# Mutational analysis of an antibody Fv designed against an HxlR family regulator

The target is an HxlR family transcriptional regulator from Bacteroidota.

Target sequence: MYQKKLPEDLECGITITMRSFGGKWKPCIIDAIDKGFRRPSELHKVITEATPRVIDLQLRELETAGIVYKETGSGFPLYTAYYLTEKGESILPILALMNSWGLQNKSGVHDLQHQKKNRVICI

Starting Fv, numbered sequentially along each chain: VH: EVQLVESGGGLVQPGGSLKLSCAASGFPLENGEIHWVRQASGKGLEWVGRIRKRERGYATAYAASMRGRLTISRDDSKNTAFLQMNSLKSDDTAMYYCVINRSVSAEQWGQGTLVTVSS VL: DIVMTQSPLSLSVTPGEPASISCRSSQSVKDEFGIDFLEWYLQKPGQSPQPLIYLAPLRHSGVPDRFSGSGSGTDFTLKIIRVEAEDAGTYYCMQAVRVPYTFGQGTRLEIK

Modelled complex:
């Protein structure tokens, strides 16, 4: 009979990191917000391989993790925009190093097809 | 195309004041952290100060050599940043560069504006 | 303040040969997560500085792959595999981990 000791079993730094912003789209969302794509509609357009529903879910998860926060705009019409917290900003150098490692360990041929049109690291 | 253009440099007497401008075109200034860097003729580079984005409260930081004599500000609606310098000394004579960091991997420098402090 | 010390202060290199510039900091340039906030710049004569390297080893967009950064903590190196005439100018390292941000004194690279 297996019984988890949840805090000890889950508290290694890598596991905590992956729970906070790991996964297929959360790093891309963080990078896109830093680059000025702050409205959900903007994120949907720049992260085209994810459905809008997945992006919206992951924004809520990032907010719960304290990585992003949202503001309601003051203009007409009202809108929602997401911004990085200070915790969120601290992730950006980690993502840059992860991207560099990934590119060094993959063929550059496929990367040429996409890089010229995107300012977001993982797209 | 992305451009930064500094202006407002010139000749000023010791004890005087000067306000430099940094105008951005081709991108929203609101997405970047703005720094000022100076370089005296024939000398190295010296970081002067910075102002953060609106979501960081426009927080400023300054080099100790400029203590109490500088104010960095920005008007994102005009896509322009400013460096107000007061109580200028002759050793403040330098080329002043505006620098924007739009992300950890995107940094741009302007051409600079010359400030000469001489009696 | 973190003092950045470059060596050599001047370097003369034959085209096609390698160049190496050292930068040492008086304190670690690592943040609380162990990431080195070390930048390299090139200032060509009569021009504003241009970014080359960030976060110690990463090249800025458009920077040729003959430029490489390495090092960690307090000891960093910029290498140019095969120097070209357009590489002439003054190279600066800078730490961006702690305000006030500080530059090295510069290394002038001349091409023979």
């Amino acid at each position: 009979m297996y019984q988890k000791k949840l805090p000890e079993d889950l508290e290694c730094g890598i596991t905590i990191t992956m729970r906070s912003f790991g996964g297929k789209w959360k790093p891309c969302i963080i990078d896109a917000i830093d680059k000025g794509f702050r409205r959900p509609s903007e994120l949907h357009k720049v992260i085209t391989e994810a459905t809008p529903r997945v992006i919206d879910l992951q924004l809520r998860e990032l907010e719960t993790a304290g990585i992003v926060y949202k503001e309601t705009g003051s203009g007409f019409p009202l809108y929602t925009a997401y911004y990085l917290t200070e915790k969120g900003e601290s992730i950006l150098p980690i993502l840059a190093l992860m991207n560099s490692w990934g590119l060094q360990n993959k063929s550059g041929v496929h990367d040429l097809q996409h890089q010229k049109k995107n300012r977001v690291i993982c797209i | 195309e992305v451009q930064l253009v500094e202006s407002g440099g010139g000749l000023v007497q010791p004890g005087g004041s000067l306000k430099l401008s940094c105008a951005a075109s081709g991108f929203p200034l609101e997405n970047g952290e703005i720094h000022w860097v100076r370089q005296a003729s024939g000398k190295g580079l010296e970081w002067v100060g910075r102002i953060r984005k609106r979501e960081r409260g426009y927080a400023t930081a300054y080099a100790a050599s400029m203590r109490g004599r500088l104010t960095i500000s920005r008007d994102d609606s005009k896509n322009t940043a400013f460096l107000q310098m007061n109580s200028l000394k002759s050793d403040d004579t330098a080329m002043y560069y505006c620098v924007i960091n739009r992300s950890v991997s995107a940094e741009q420098w302007g051409q600079g504006t010359l400030v000469t402090v001489s009696s | 303040d973190i003092v950045m010390t470059q060596s050599p202060l001047s370097l003369s290199v034959t085209p096609g040969e390698p160049a190496s510039i050292s930068c040492r900091s008086s304190q670690s340039v690592k943040d609380e997560f162990g990431i080195d906030f070390l930048e390299w710049y090139l200032q060509k004569p009569g021009q504003s500085p241009q970014p080359l390297i960030y976060l110690a080893p990463l090249r800025h967009s458009g920077v040729p792959d003959r430029f490489s950064g390495s090092g960690s903590g307090t000891d960093f190196t910029l290498k140019i595999i095969r120097v070209e005439a357009e590489d002439a100018g003054t190279y600066y390292c800078m730490q961006a981990v702690r305000v006030p941000y500080t530059f090295g004194q510069g290394t002038r690279l001349e091409i023979k």

All structures and outcomes described here are computed predictions for the binding interface, not measurements.

## Round 1

VH Ser105Glu is predicted to be tolerated, with no clear gain. Serine has no persistent target contact, whereas glutamate forms a salt bridge with target Lys35 but also approaches target Asp31. Attraction and repulsion may cancel, and the starting Fv remains the working design.

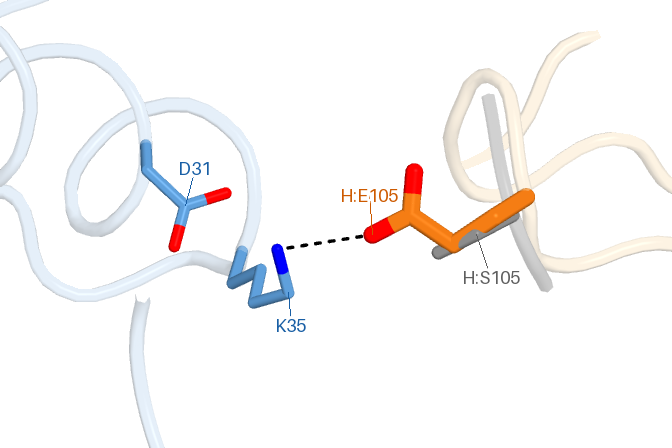
VH Ser105Glu near target Asp31 and Lys35, with the old side chain gray, the new one orange and target residues blue. Only one of the repeated predictions is pictured each time, with dashes for its possible hydrogen bonds; the text follows the consensus of the predictions, so the two can differ.

## Round 2

VL Leu58Met is computed to be strongly unfavorable and is discarded. The CDR-L2 leucine rests against target Ala96 and Leu97, while the mutant yields no reliable model of the complex. This helical patch may suit a branched side chain better than flexible methionine.

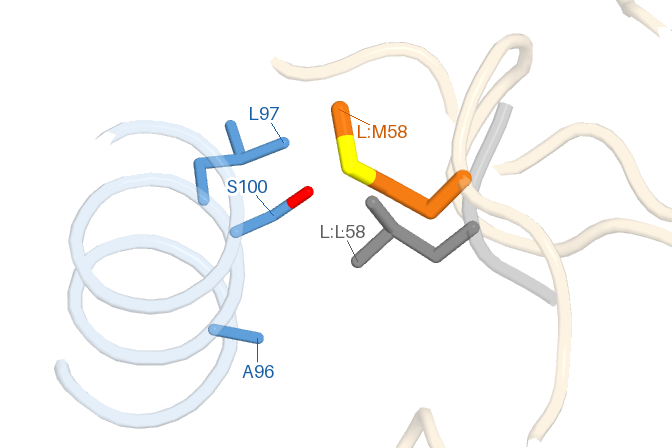
VL Leu58Met with target Ala96, Leu97 and Ser100.

## Round 3

VH Lys53Arg/Asn101Arg/Ser105Glu with VL His60Tyr is expected to enhance affinity and becomes the working design. In CDR-H2, Arg53 stays near the positive target Arg38, as lysine does, but adds salt bridges to target Asp34 and Glu89 and a hydrogen bond to the Asp34 backbone. VH Glu105 repeats its round 1 contacts, and VH Val104 now meets target Leu92. VH position 101 and VL position 60 lack lasting contacts before and after. Arg53 is a plausible contributor, but its effect is not isolated.

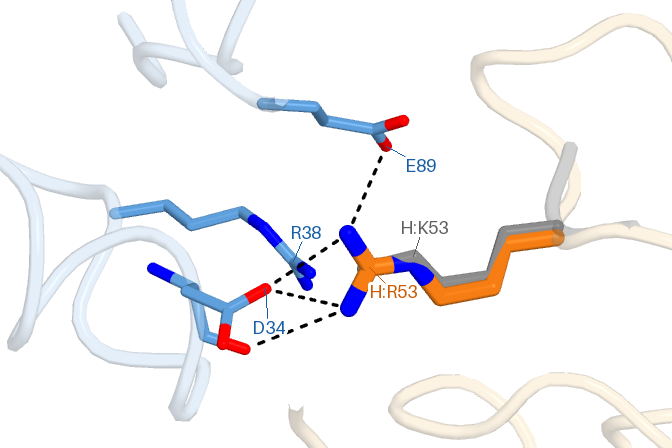
VH Lys53Arg with target Asp34, Arg38 and Glu89.

## Round 4

VH Glu33Ile with VL Val99Thr is predicted to be advantageous, and both mutations are carried forward. Neither site, in CDR-H1 and CDR-L3 respectively, engages the target consistently in either form. Elsewhere, VH Ser103 and the VH Val104 backbone gain contact with target Asp34 as VH Arg53 releases it. VH Glu105 gains packing against target Lys35, and VH Arg56 loses packing against target Glu89. The benefit appears indirect and cannot be assigned to either mutation.

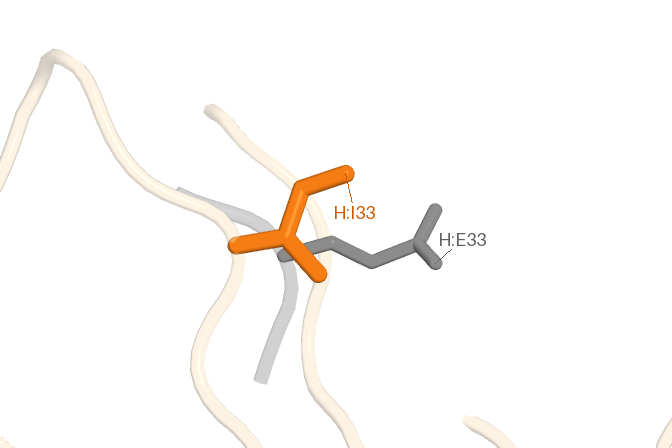
VH Glu33Ile, with no target residue near enough to draw.

## Round 5

VH Ala106Ser is computed to be unfavorable, so alanine stays. Neither residue at this CDR-H3 position holds a target contact, leaving the result unexplained.

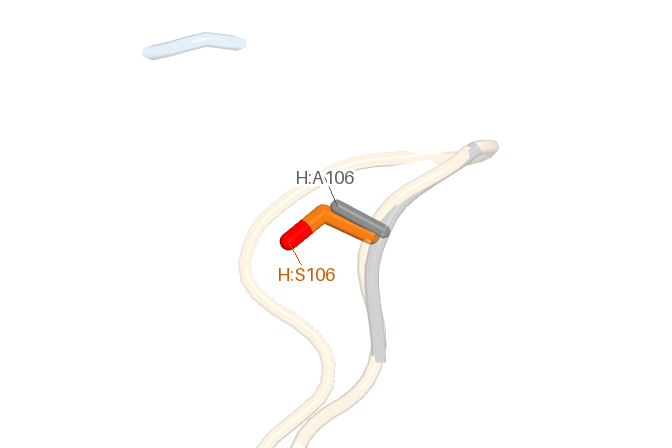
VH Ala106Ser, with no target residue in drawing range.

## Round 6

VH Glu55Phe/Val104Thr with VL Phe37Ile/Leu58Ile is predicted to be severely damaging and is not kept. In the working design, VH Glu55 pairs with target Arg38 and lies against Tyr83, while VH Val104 contacts target Asp34 and Leu92. VL Phe37 covers target Pro93, and VL Leu58 covers target Ala96 and Leu97. The mutant cannot be placed on the target with confidence. Lost charge pairing or altered nonpolar fit could be responsible.

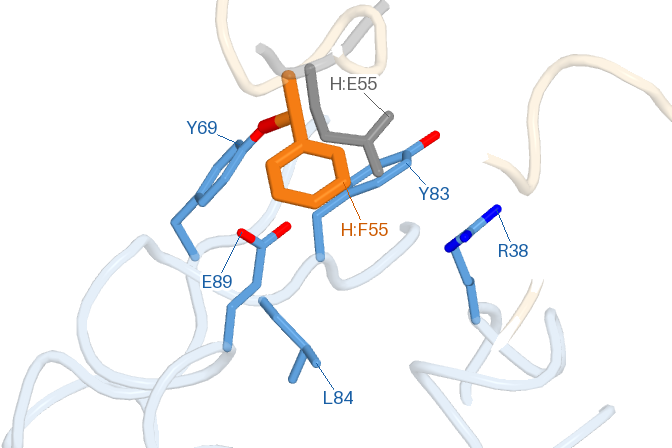
VH Glu55Phe with target Arg38, Tyr69, Tyr83, Leu84 and Glu89.

## Round 7

VH Arg56Gly is expected to reduce affinity sharply and is rejected. This CDR-H2 arginine hydrogen-bonds to the target backbone at Leu84 and Thr85, lies along Thr85 and Glu86, and forms a salt bridge with Glu89. Glycine gives no dependable binding geometry, probably because it removes the side chain and may also loosen the loop.

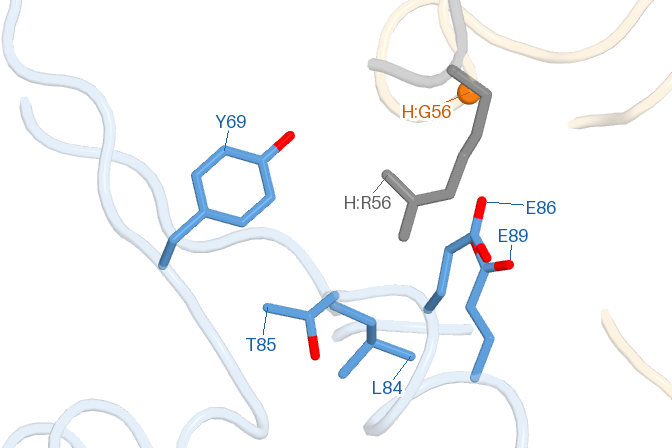
VH Arg56Gly overlaid on the earlier design's pose, with target Tyr69, Leu84, Thr85, Glu86 and Glu89.

## Round 8

VL Asp31Asn is computed to be favorable and enters the working design. Neither side chain at this CDR-L1 site makes a stable target contact. However, nearby VL Ile35 now reaches target Leu97, and VH Arg53 recovers its salt bridge and hydrogen bond to target Asp34. Removing the negative charge may help indirectly, by changing how the loops settle.

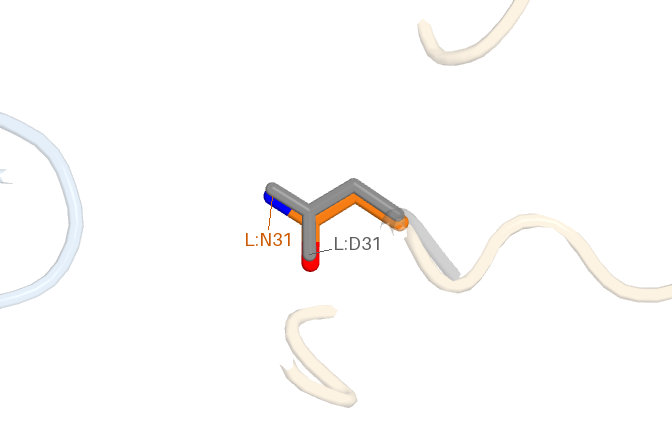
VL Asp31Asn, with no target residue close enough to show.

## Round 9

VH Glu55Asp/Arg102Leu is predicted to be damaging and is set aside. Asp55 still touches target Tyr83, remains near the like-charged Glu89 and gains a backbone hydrogen bond with Tyr69, but the salt bridge to target Arg38 disappears. VH position 102 only grazes target Asp34 either way. VH Arg53 releases Asp34, while VH Val104 and Glu105 gain contacts. Aspartate may be too short to reach Arg38, although the accompanying mutation could also matter.

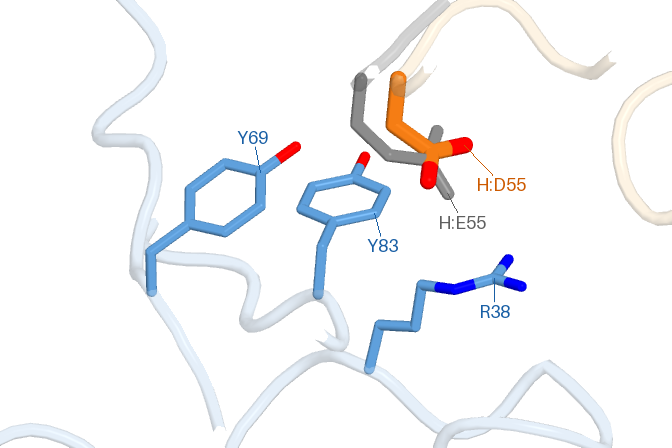
VH Glu55Asp with target Arg38, Tyr69 and Tyr83.

## Round 10

For VH Arg52His/Arg54Phe, the computed result is strongly unfavorable, and both CDR-H2 arginines stay. Arg52 forms salt bridges with target Glu86 and Glu89, whereas histidine scarcely reaches Glu89. Arg54 pairs with target Glu71 and hydrogen-bonds to Tyr83, whereas phenylalanine only leans against Tyr83. Taken together, the rings seem poor substitutes for positive charge on this acidic surface.

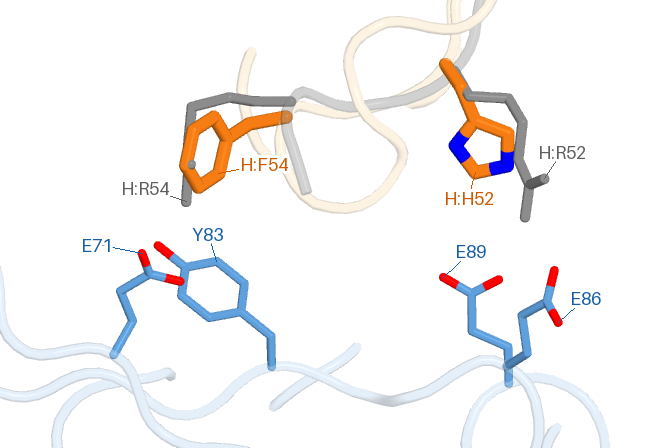
VH Arg52His/Arg54Phe with target Glu71, Tyr83, Glu86 and Glu89.

## Round 11

VL Leu55Ala is expected to reduce affinity and is dropped. Both residues at this CDR-L2 site touch target Pro93. With alanine, however, VH Arg52 loses its salt bridge to target Glu89 and VH Arg53 releases target Asp34, while VH Glu55, VH Val104 and VL Phe33 gain contacts. Leucine's bulk may help position the Fv for charge pairing elsewhere.

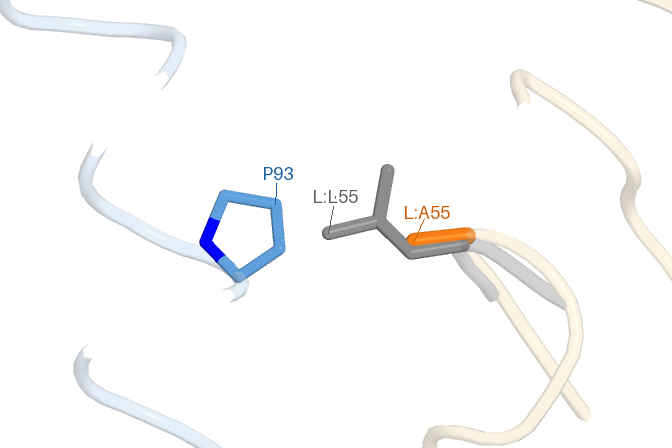
VL Leu55Ala beside target Pro93, with the old binder overlaid on the new pose.

## Round 12

VH Arg56Asn is predicted to be damaging, leaving the working design unchanged. Asparagine hydrogen-bonds to target Glu89 in place of the salt bridge, and gives up arginine's contacts with target Leu84, Thr85 and Glu86. A shorter, neutral amide apparently fills only part of arginine's role.

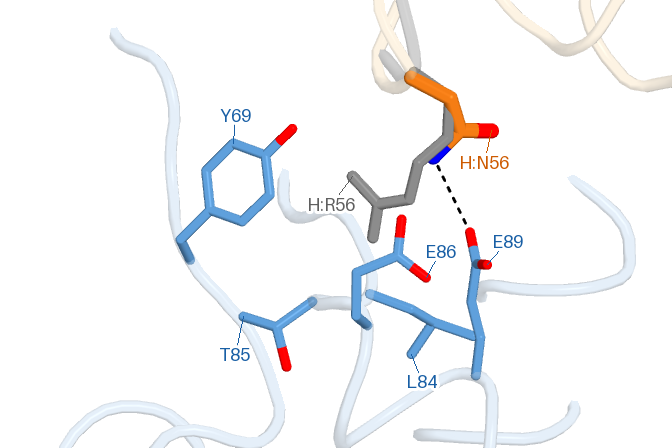
VH Arg56Asn with target Tyr69, Leu84, Thr85, Glu86 and Glu89.

## Round 13

With VH Arg56Ser, a large reduction in affinity is expected, and arginine is again retained. Serine keeps only a marginal contact with target Glu89. The salt bridges from VH Arg52 to target Glu89 and from VH Arg53 to target Asp34 also vanish, although CDR-H3 gains contact with Asp34. Asparagine's milder penalty may reflect its hydrogen bond to Glu89, which serine does not make.

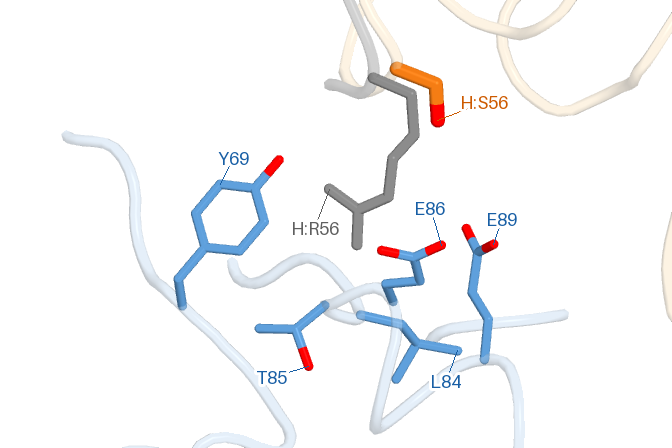
VH Arg56Ser with target Tyr69, Leu84, Thr85, Glu86 and Glu89.

## Round 14

VH Asn31His/Arg102Pro/Glu105Ser with VL Tyr54Met is computed to be highly unfavorable and is not adopted. VH position 31 trades a hydrogen bond to target Arg38 for packing against Gly36. VH position 105 loses its salt bridge to target Lys35, along with the repulsion from target Asp31. VH Pro102, like arginine, merely brushes target Asp34. The VL framework mutation removes a faint contact with target Ala96, while VL Leu58 gains one with target Ser100. Lost polar contacts or proline's constraint on CDR-H3 may contribute, but the causes cannot be separated.

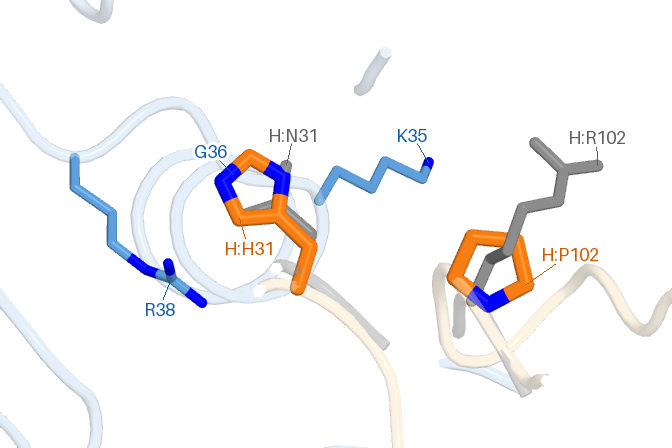
VH Asn31His/Arg102Pro with target Lys35, Gly36 and Arg38.

## Round 15

VH Asn31Thr is predicted to be tolerated without improving the working design, so asparagine stays. Its hydrogen bond from CDR-H1 to target Arg38 gives way to glancing contacts with target Asp34, Lys35, Gly36 and Arg38. That bond therefore seems dispensable, and its loss alone is unlikely to explain round 14.

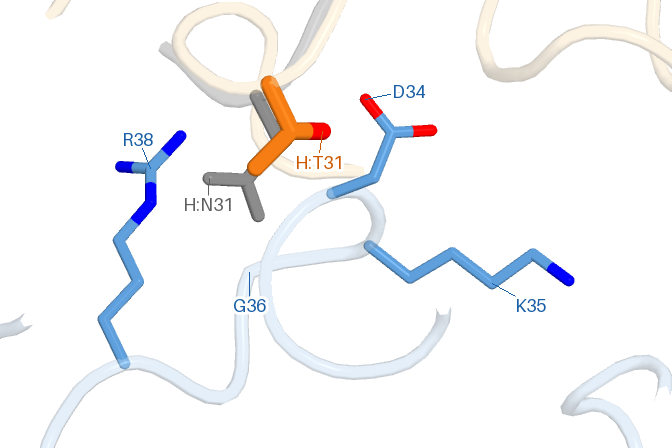
VH Asn31Thr with target Asp34, Lys35, Gly36 and Arg38.

## Final design and target preferences

The best design is the working design from round 8, carrying VH Glu33Ile/Lys53Arg/Asn101Arg/Ser105Glu and VL Asp31Asn/His60Tyr/Val99Thr. It is computed to be far more favorable than the starting Fv, and its interface is modelled with confidence.

Final sequence: VH: EVQLVESGGGLVQPGGSLKLSCAASGFPLENGIIHWVRQASGKGLEWVGRIRRRERGYATAYAASMRGRLTISRDDSKNTAFLQMNSLKSDDTAMYYCVIRRSVEAEQWGQGTLVTVSS VL: DIVMTQSPLSLSVTPGEPASISCRSSQSVKNEFGIDFLEWYLQKPGQSPQPLIYLAPLRYSGVPDRFSGSGSGTDFTLKIIRVEAEDAGTYYCMQAVRTPYTFGQGTRLEIK

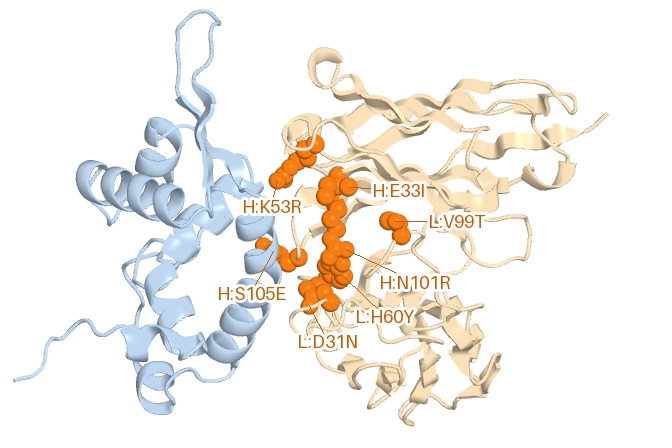
The final complex, with the target pale blue, the binder pale orange and side chains that differ from the start as orange spheres.

The predictions favor an arginine-rich CDR-H2 facing the target's acidic residues. VH Arg52 pairs with target Glu86 and Glu89, VH Arg53 with Asp34 and Glu89, and VH Arg54 with Glu71. The evidence is clearest for VH Arg56, whose long, positive side chain combines a salt bridge, backbone hydrogen bonding and packing, and which outperforms every replacement tried. Glutamate appears preferable at VH position 55, opposite target Arg38, although this site is tested only in combinations.

On the light chain, the predictions favor bulky nonpolar residues against the target helix from Pro93 to Leu97. VL Ile35, Phe37, Leu55 and Leu58 cover this patch, and single mutations support both leucines. VH positions 31 and 105 appear more permissive, and sites without direct contact can still matter, with asparagine preferred to aspartate at VL position 31 and alanine to serine at VH position 106.

The predictions argue against shortening VH Arg56, replacing VH Arg52 and Arg54 together with aromatic residues, shrinking VL Leu55 and exchanging VL Leu58 for methionine.